A tryptophan on a strand gives this site its character: a broad, flat aromatic side chain, with charged and polar neighbors, for a binder to cover. It belongs to a phage antirepressor KilAC domain-containing protein from Paenibacillus, and the sequence shown may be one domain of it.

Target sequence: MSQPQKYLSTSALAKELKLQAKDLFGTLQEKGFIDRDNDNWVLTDKGKEIGGILKTHPQHGTYIAWEENIKNELTATLEENKLINATALSQHF

The tryptophan is Trp41. Around it on the target lie Lys22 and Phe25 from helices, Arg36 and Asn40 from strands, and Asp39 from a loop. Further along are Ser11, His60 and Tyr63. The binder is a small helical protein of 86 residues.

Starting binder sequence: SIDDPEVEAARKNLSDNPDELIRTAKKVARKLKRKARGKLKSDAEMYAAILKQIIAAGLSADELRANLKQLLFEMFDFWDEVKAAN

Predicted complex (target, then binder):
Amino acid sequence: MSQPQKYLSTSALAKELKLQAKDLFGTLQEKGFIDRDNDNWVLTDKGKEIGGILKTHPQHGTYIAWEENIKNELTATLEENKLINATALSQHF
Amino acid sequence: SIDDPEVEAARKNLSDNPDELIRTAKKVARKLKRKARGKLKSDAEMYAAILKQIIAAGLSADELRANLKQLLFEMFDFWDEVKAAN
Repeated sequence: MSQPQKYLSTSALAKELKLQAKDLFGTLQEKGFIDRDNDNWVLTDKGKEIGGILKTHPQHGTYIAWEENIKNELTATLEENKLINATALSQHF
Repeated sequence: SIDDPEVEAARKNLSDNPDELIRTAKKVARKLKRKARGKLKSDAEMYAAILKQIIAAGLSADELRANLKQLLFEMFDFWDEVKAAN
């Protein structure tokens, strides 16, 4: 069993991984977990399968959040796709 | 050149107030969307979409400040890229 359930917004996850927000959102889009409709990010069925959820604030709107364990999945993908970003990967552990 | 005194002032002295950071980030994102051309236009739209996600998350004041400042630093670097391309 991994850690207890915890959700992070996509931007908070990027900050924890020490990635630019653009790079994390771009990687998630490349893997098909999210898509972009003009100025809006959309969570796909594939993204839901790996732990993505839509969270809604009555006053702020809807945003995409992820189970914390997605870090393990994303670290492997980031190494595969962005080998020149080793400093950010060292922060995984 | 697309130098903008308001962007440069924000870069030099970002507020710690989350409401002011939101206003600044929205303004910078709009300026980027207006000025970016060609391939850079998609990146400008991406930053606007990311900003919407941050605002919607309903973060605590401390978390919101940290996330908005980080996004603004990314957008300032992108602003320099847009300037160099023009």

The binder's third helix supplies most of the contacts, from Ser42 to Ala57, and its fourth helix adds a few. Structures and outcomes alike are computed with a structure prediction model, not measured in the laboratory. Each candidate below is compared with the running best, which at first is the starting design.

### Candidate 1: Ala66→Ser

Following Ala66→Ser, this binder is predicted to bind the target about as strongly as before. The running best stays as it is. Residue 66 is on the binder's fourth helix, where alanine only grazes the target's Lys15. Serine gains a hydrogen bond to that lysine. One polar contact at the margin probably adds little, since water can satisfy both groups when they are apart.

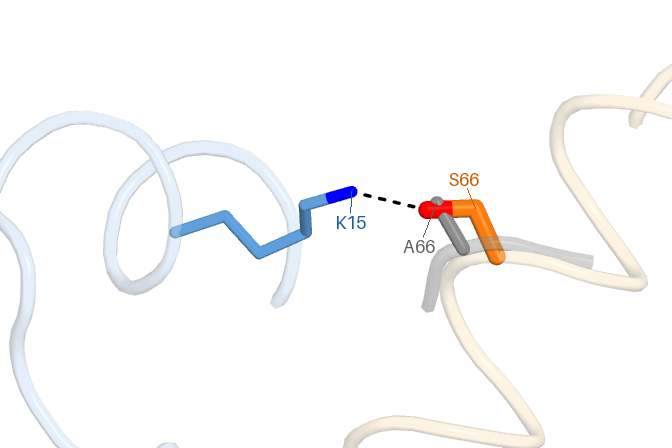
Ala66→Ser beside the target's Lys15, with the old side chain gray, the new one orange and the target's residues blue. Here and below, any dashes link polar atoms that lie close in one sampled model; a bond that most other predictions lack is treated as absent in the text.

### Candidate 2: Ala49→Lys

Judged against the running best, the Ala49→Lys variant's predicted hold on the target is far looser, so the replacement is dropped. Ala49 is in the middle of the binder's third helix, packed against the target's Asp39, Asn40 and Trp41. With lysine there, the model no longer settles on a reliable arrangement, so no new contacts can be read. The likely problem is size: a long side chain has to fit where a methyl group sits.

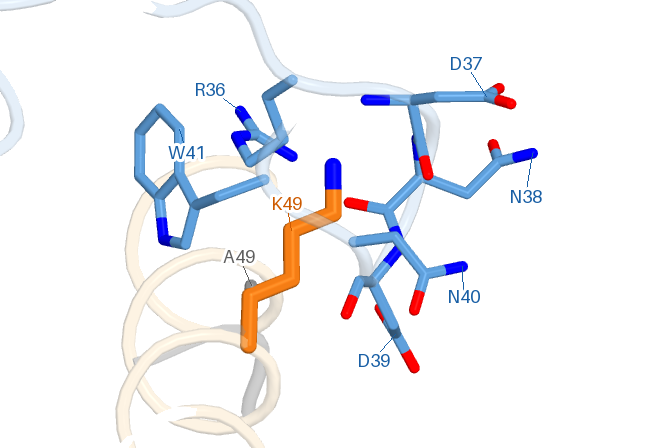
Ala49→Lys laid onto the earlier design's pose, near the target's Asp39, Asn40 and Trp41.

### Candidate 3: Leu59→Glu

Leu59→Glu renders the binder far more potent at binding the target, by prediction, and becomes the running best. Residue 59 is in the loop after the third helix. Leucine makes no lasting contact there, and glutamate only brushes the target's Tyr63. Elsewhere, the binder's Asp43 now forms a salt bridge with Lys22, Ile50 reaches Trp41, and the Lys52 side chain hydrogen-bonds to the backbone of Asp39. Glu74 loses its packing on Ala21. A charged side chain probably suits an open loop better than a greasy one, but the contacts do not fully explain so large a gain.

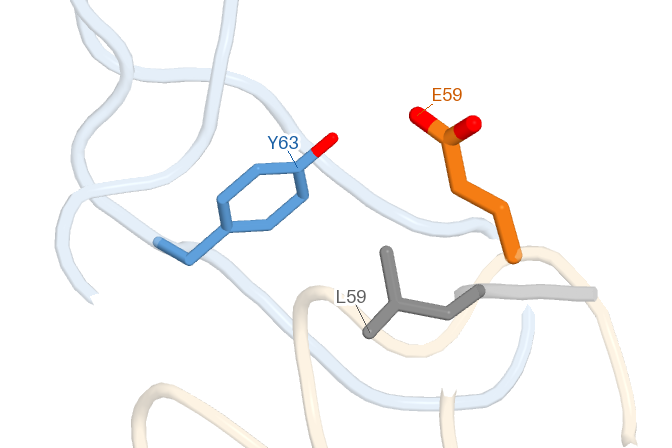
Leu59→Glu near the target's Tyr63.

### Candidate 4: Ile55→Ala with Gly58→Leu

Ile55→Ala with Gly58→Leu — predicted call: much worse. The running best is kept. Both binder residues lie near the target's His60, Ile55 at the end of the third helix and Gly58 in the loop, where it also skims His57. Neither makes more than light contact before the change, and afterwards the model gives no dependable placement. Trimming one side chain while enlarging its neighbor may spoil the local fit, but the pair cannot be separated.

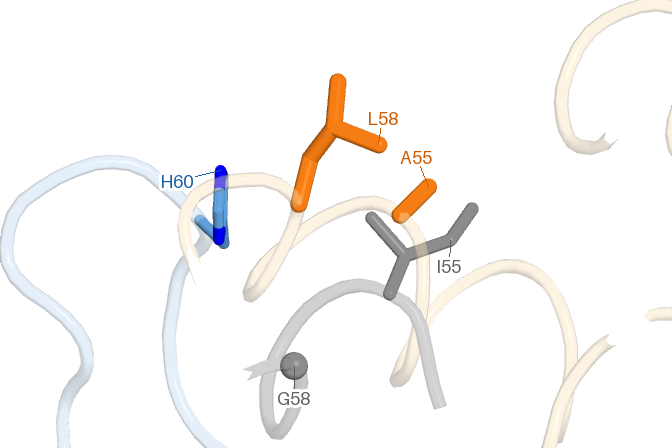
Ile55→Ala and Gly58→Leu laid onto the earlier design's pose, near the target's His60.

### Candidate 5: Ser42→Asp with Gly58→Glu

Our calculations indicate that Ser42→Asp with Gly58→Glu is neutral toward complex formation with the target, and neither replacement is carried forward. Ser42, early in the third helix, hydrogen-bonds to the target's Arg36 through both its backbone and its side chain. Aspartate keeps the backbone bond and adds a salt bridge. Glu58 still touches His60 but no longer His57. Since serine already engages Arg36, the added charge may bring little that is new.

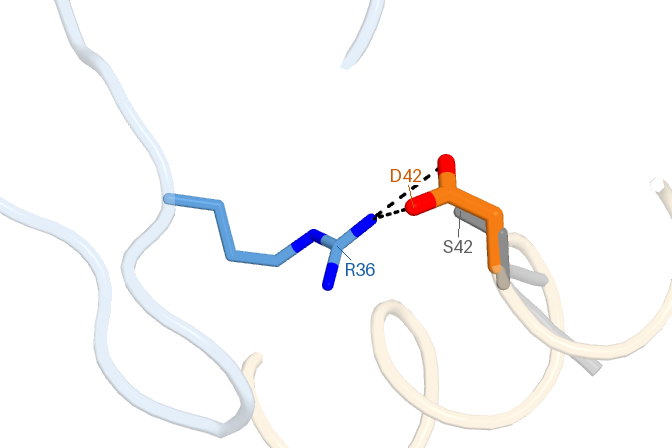
Ser42→Asp facing the target's Arg36.

### Candidate 6: Ala57→Glu

Following Ala57→Glu, this binder is predicted to bind the target about as strongly as before, and the running best is unchanged. Ala57, near the end of the third helix, packs on the target's Tyr63. Glutamate keeps that contact, adds Ser9 and Ser11, and hydrogen-bonds to both the side chain and the backbone of Ser11. Why so many new contacts bring no gain is not obvious. One plausible cost is that a charged group must give up water to make them.

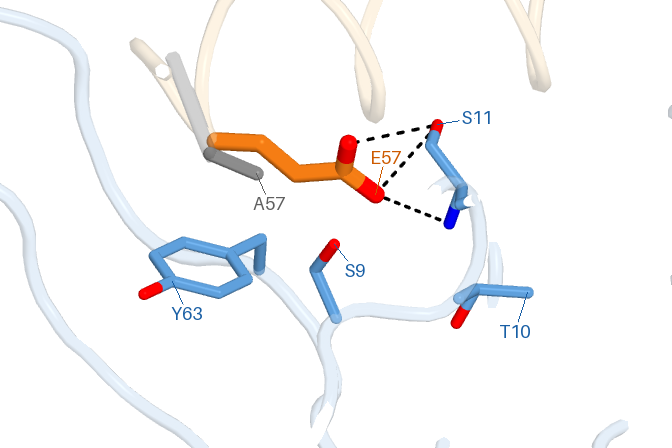
Ala57→Glu among the target's Ser9, Thr10, Ser11 and Tyr63.

### Candidate 7: Ala49→Leu

Judged against the running best, the Ala49→Leu variant's predicted hold on the target is far looser, and alanine stays. Leucine still packs on the target's Asp39 and Trp41 and adds Arg36, but it gives up Asn40. The neighbors suffer: the binder's Lys33 loses its salt bridge with Asp39, and Ser42 loses its hydrogen bonds to Arg36. Leucine carries no charge, so bulk is the likelier fault here, as it may be for lysine at the same position.

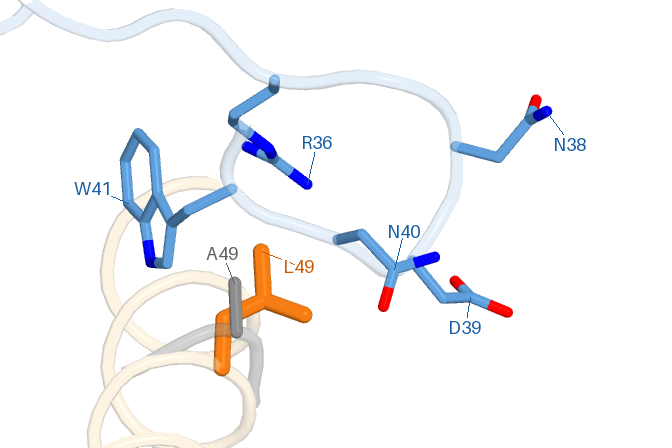
Ala49→Leu against the target's Arg36, Asp39, Asn40 and Trp41.

### Candidate 8: Met46→Glu

Met46→Glu renders the binder neither more nor less potent at binding the target, by prediction, and is not carried forward. Met46, on the third helix, packs on the target's Lys22, Arg36 and Trp41. Glutamate keeps all three contacts and adds a salt bridge with Lys22. Meanwhile, the binder's Asp43 loses its own salt bridge with that same lysine. One ion pair seems simply to replace another.

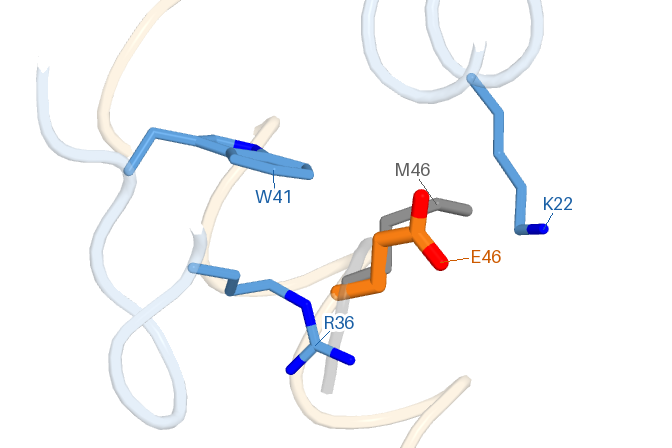
Met46→Glu near the target's Lys22, Arg36 and Trp41.

### Candidate 9: Met46→Glu with Gln53→Phe

Met46→Glu with Gln53→Phe — predicted call: much worse. The running best stands. Gln53, on the third helix, packs on the target's Phe25, Trp41 and Tyr63, and its side chain hydrogen-bonds to the backbone of Ile64. The new pair yields no trustworthy pose. Because Met46→Glu alone is neutral, suspicion falls on phenylalanine, which is aromatic like its surroundings but cannot make glutamine's hydrogen bond.

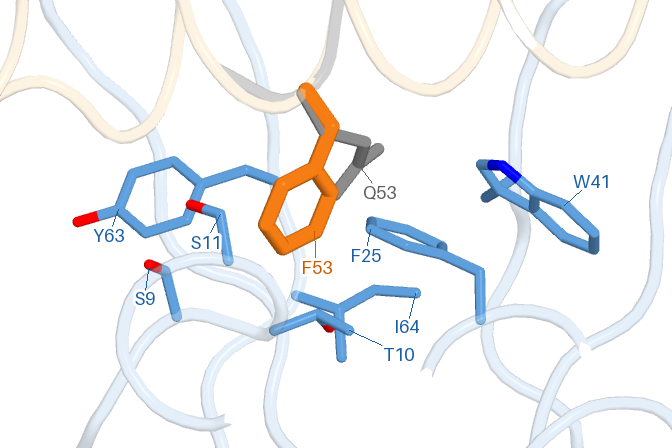
Gln53→Phe near the target's Phe25, Trp41, Tyr63 and Ile64.

### Candidate 10: Ala49→Arg with Lys52→His

Our calculations indicate that Ala49→Arg with Lys52→His disfavors complex formation with the target, so both are set aside. Arg49 keeps alanine's contacts with the target's Asp39, Asn40 and Trp41 and gains a hydrogen bond to the backbone of Asn38, but it also crowds the like-charged Arg36. His52 stays on Asp39 and loses a hydrogen bond to Asn40. As with leucine at 49, Lys33 and Ser42 lose their polar contacts. Bulk at 49 is again a likely contributor, though histidine's share is unknown.

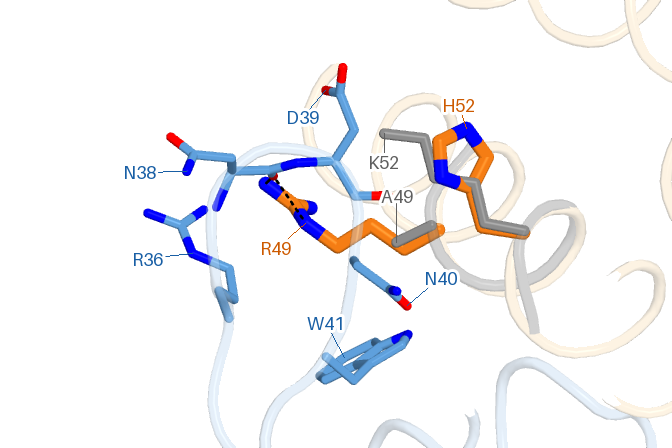
Ala49→Arg and Lys52→His near the target's Arg36, Asn38, Asp39, Asn40 and Trp41.

### Candidate 11: Lys52→Glu with Ala66→Leu

Following Lys52→Glu with Ala66→Leu, this binder is predicted to bind the target far more weakly, and the running best is retained. Lys52 packs on the target's Asp39 and hydrogen-bonds to its backbone and to Asn40. Ala66 only skims Lys15. The changed complex has no reliable arrangement to inspect. Glutamate would put a negative charge close to Asp39, a probable source of repulsion, but leucine's part cannot be ruled out.

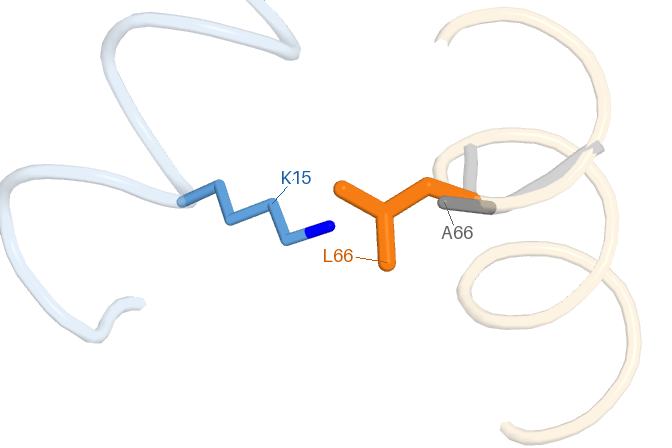
Ala66→Leu laid onto the earlier design's pose, near the target's Lys15.

### Candidate 12: Lys33→Leu with Tyr47→Glu

Judged against the running best, the Lys33→Leu with Tyr47→Glu variant's predicted hold on the target is far looser. Neither replacement is kept. Lys33, on the binder's second helix, forms a salt bridge with the target's Asp39, while Tyr47 on the third helix packs on Lys22. Again the model finds no convincing pose. Leucine cannot pair with Asp39, which may matter, but the result does not show how the blame divides.

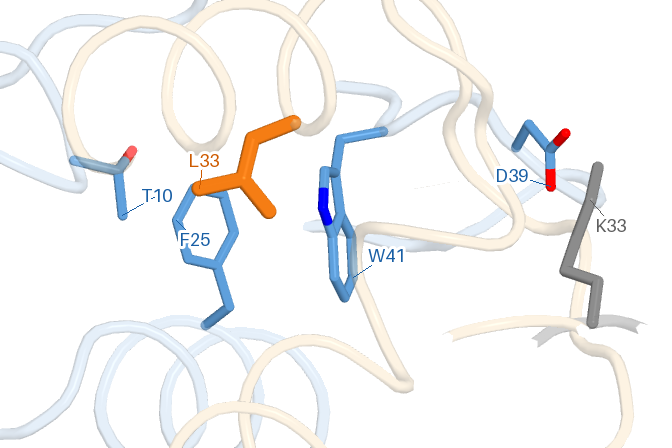
Lys33→Leu laid onto the earlier design's pose, near the target's Asp39 and Trp41.

### Candidate 13: Ala56→Leu

Ala56→Leu renders the binder neither more nor less potent at binding the target, by prediction, and the running best remains. Ala56, late in the third helix, packs on the target's Gly61 and Tyr63. Leucine keeps Gly61 and exchanges Tyr63 for His60. Farther off, Asp43 loses its salt bridge with Lys22, and Lys52 loses its hydrogen bond to the backbone of Asp39. The extra greasy surface may be offset by these small losses.

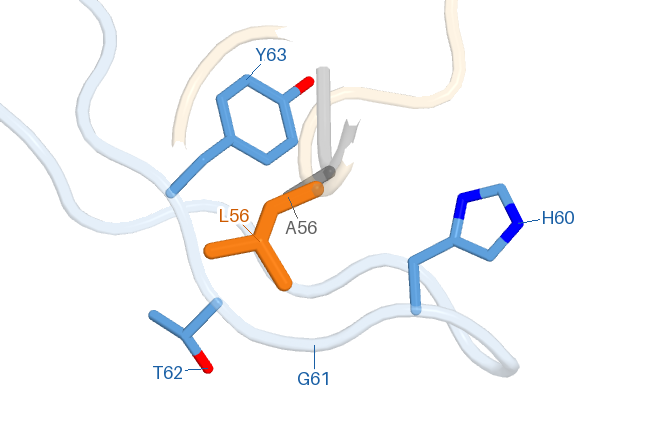
Ala56→Leu near the target's His60, Gly61 and Tyr63.

### Candidate 14: Asp43→Trp

Asp43→Trp — predicted call: much worse. Aspartate stays in the running best. Asp43, near the start of the third helix, forms a salt bridge with the target's Lys22, whereas tryptophan merely packs on that lysine. The lost ion pair is probably not the whole story, since candidates 8 and 13 lose it too and stay level. The sheer size of tryptophan is a likelier burden.

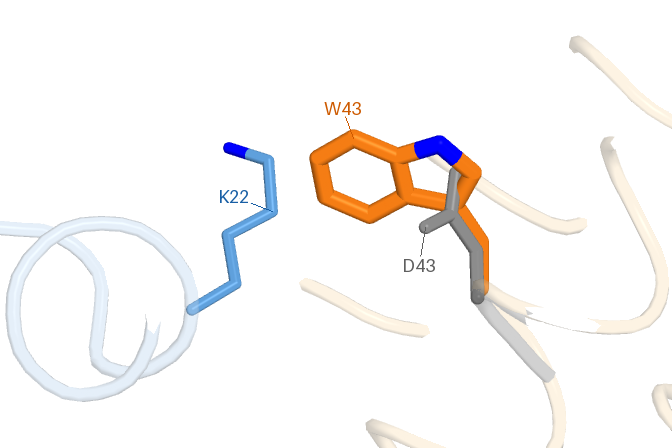
Asp43→Trp beside the target's Lys22.

### Candidate 15: Asp43→Glu with Glu45→Tyr

Our calculations indicate that Asp43→Glu with Glu45→Tyr favors complex formation with the target, and the pair becomes the running best. Glu43 only grazes the target's Lys22, where aspartate forms a salt bridge. Residue 45, also on the third helix, gives up its salt bridge with Arg36, and tyrosine packs on Asn38 and Asp39 instead. Ile50 gains contact with Lys22. Tyrosine's broad ring may repay the lost ion pairs, but the two replacements are not tested apart.

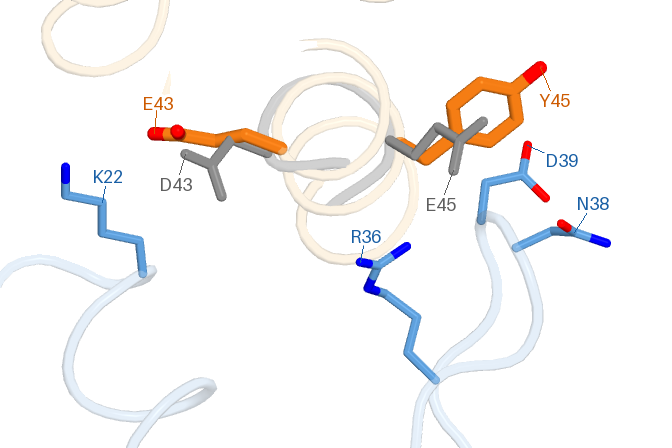
Asp43→Glu and Glu45→Tyr near the target's Lys22, Arg36, Asn38 and Asp39.

### Candidate 16: Ala57→Ser

Following Ala57→Ser, this binder is predicted to bind the target about as strongly as before, and alanine is kept. Serine packs on the target's Tyr63 just as alanine does and gains no hydrogen bond. The two side chains are close in size, so an even result is unsurprising.

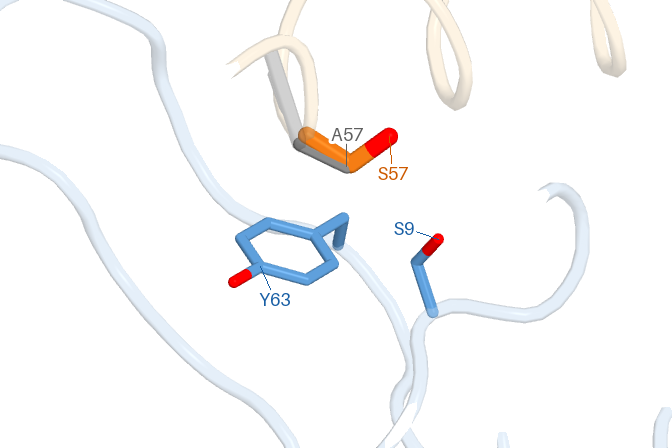
Ala57→Ser near the target's Ser9 and Tyr63.

### Candidate 17: Ile54→Val

Judged against the running best, the Ile54→Val variant's predicted hold on the target is firmer, and valine is carried forward. Residue 54, on the third helix, lightly touches the target's Ser11 both before and after. The only other recorded change is that Glu74, on the fourth helix, now packs on Ala21. Valine is slightly smaller than isoleucine, which may ease the fit, but the contacts hardly explain the gain.

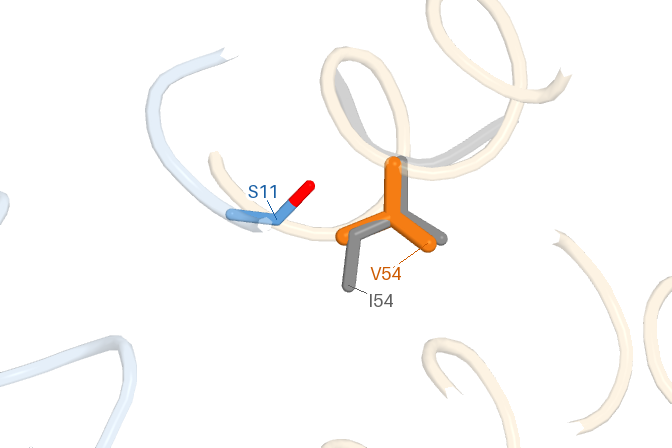
Ile54→Val beside the target's Ser11.

### Candidate 18: Ala57→Glu

Ala57→Glu, now tried in the newer background, renders the binder neither more nor less potent at binding the target, by prediction. The running best keeps alanine. Glutamate again packs on the target's Ser9, Ser11 and Tyr63, with hydrogen bonds to the Ser11 side chain and to the backbones of Thr10 and Ser11. The cost of drawing a charge out of water could again cancel the benefit.

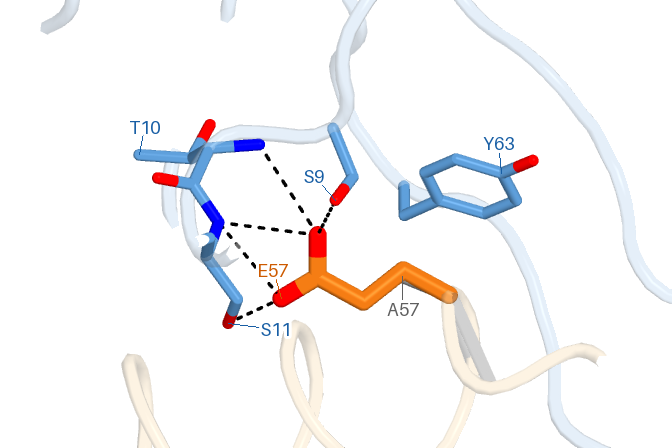
Ala57→Glu, in the newer background, among the target's Ser9, Thr10, Ser11 and Tyr63.

### Candidate 19: Val54→Thr

Val54→Thr — predicted call: no difference. Valine stays. Threonine is nearly the same size and gains a hydrogen bond to the target's Ser11, where valine makes only slight contact. As with serine at 66, the new bond may do little more than replace one with water.

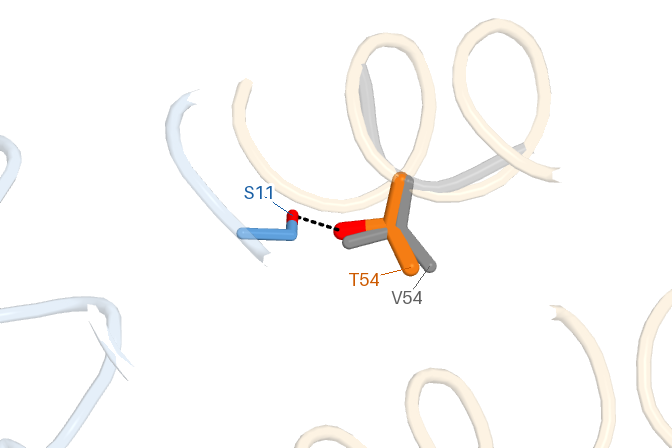
Val54→Thr beside the target's Ser11.

### The best design and what this target wants

The overall best is the binder carrying Leu59→Glu, Asp43→Glu, Glu45→Tyr and Ile54→Val, predicted to bind far more strongly than the starting design.

Final binder sequence: SIDDPEVEAARKNLSDNPDELIRTAKKVARKLKRKARGKLKSEAYMYAAILKQVIAAGESADELRANLKQLLFEMFDFWDEVKAAN

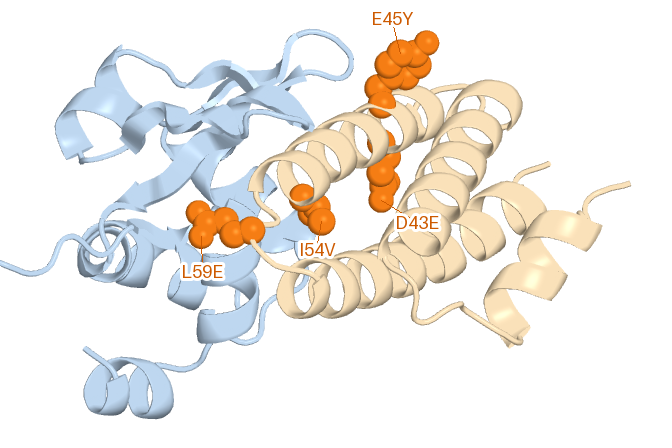
The whole final complex, with the target pale blue, the binder pale orange and the side chains that differ from the start as orange spheres.

The predictions favor a third helix that lies closely over Trp41. Position 49 needs a small side chain: lysine and leucine each fail there, and arginine does poorly alongside a second change. Gln53 combines packing on aromatic residues with a hydrogen bond to the backbone of Ile64, and phenylalanine looks like a poor substitute.

Around Asp39, positive side chains at 33 and 52 make sensible partners, although their replacements are tested only in pairs. Tyrosine at 45 adds packing on Asn38 and Asp39, in a gain shared with Glu43. Tryptophan at 43 is best avoided. At 42, serine already holds Arg36 well, and aspartate shows no advantage in its pair.

Toward the far end of the helix, valine or threonine suits position 54, and positions 56 and 57 tolerate some variety without reward. In the loop, glutamate at 59 is the clearest single gain, while leucine at 58 is a risk seen only together with the loss of Ile55. The broader lesson is that an extra hydrogen bond or salt bridge often leaves the prediction unchanged, whereas bulk in a tight spot can undo it.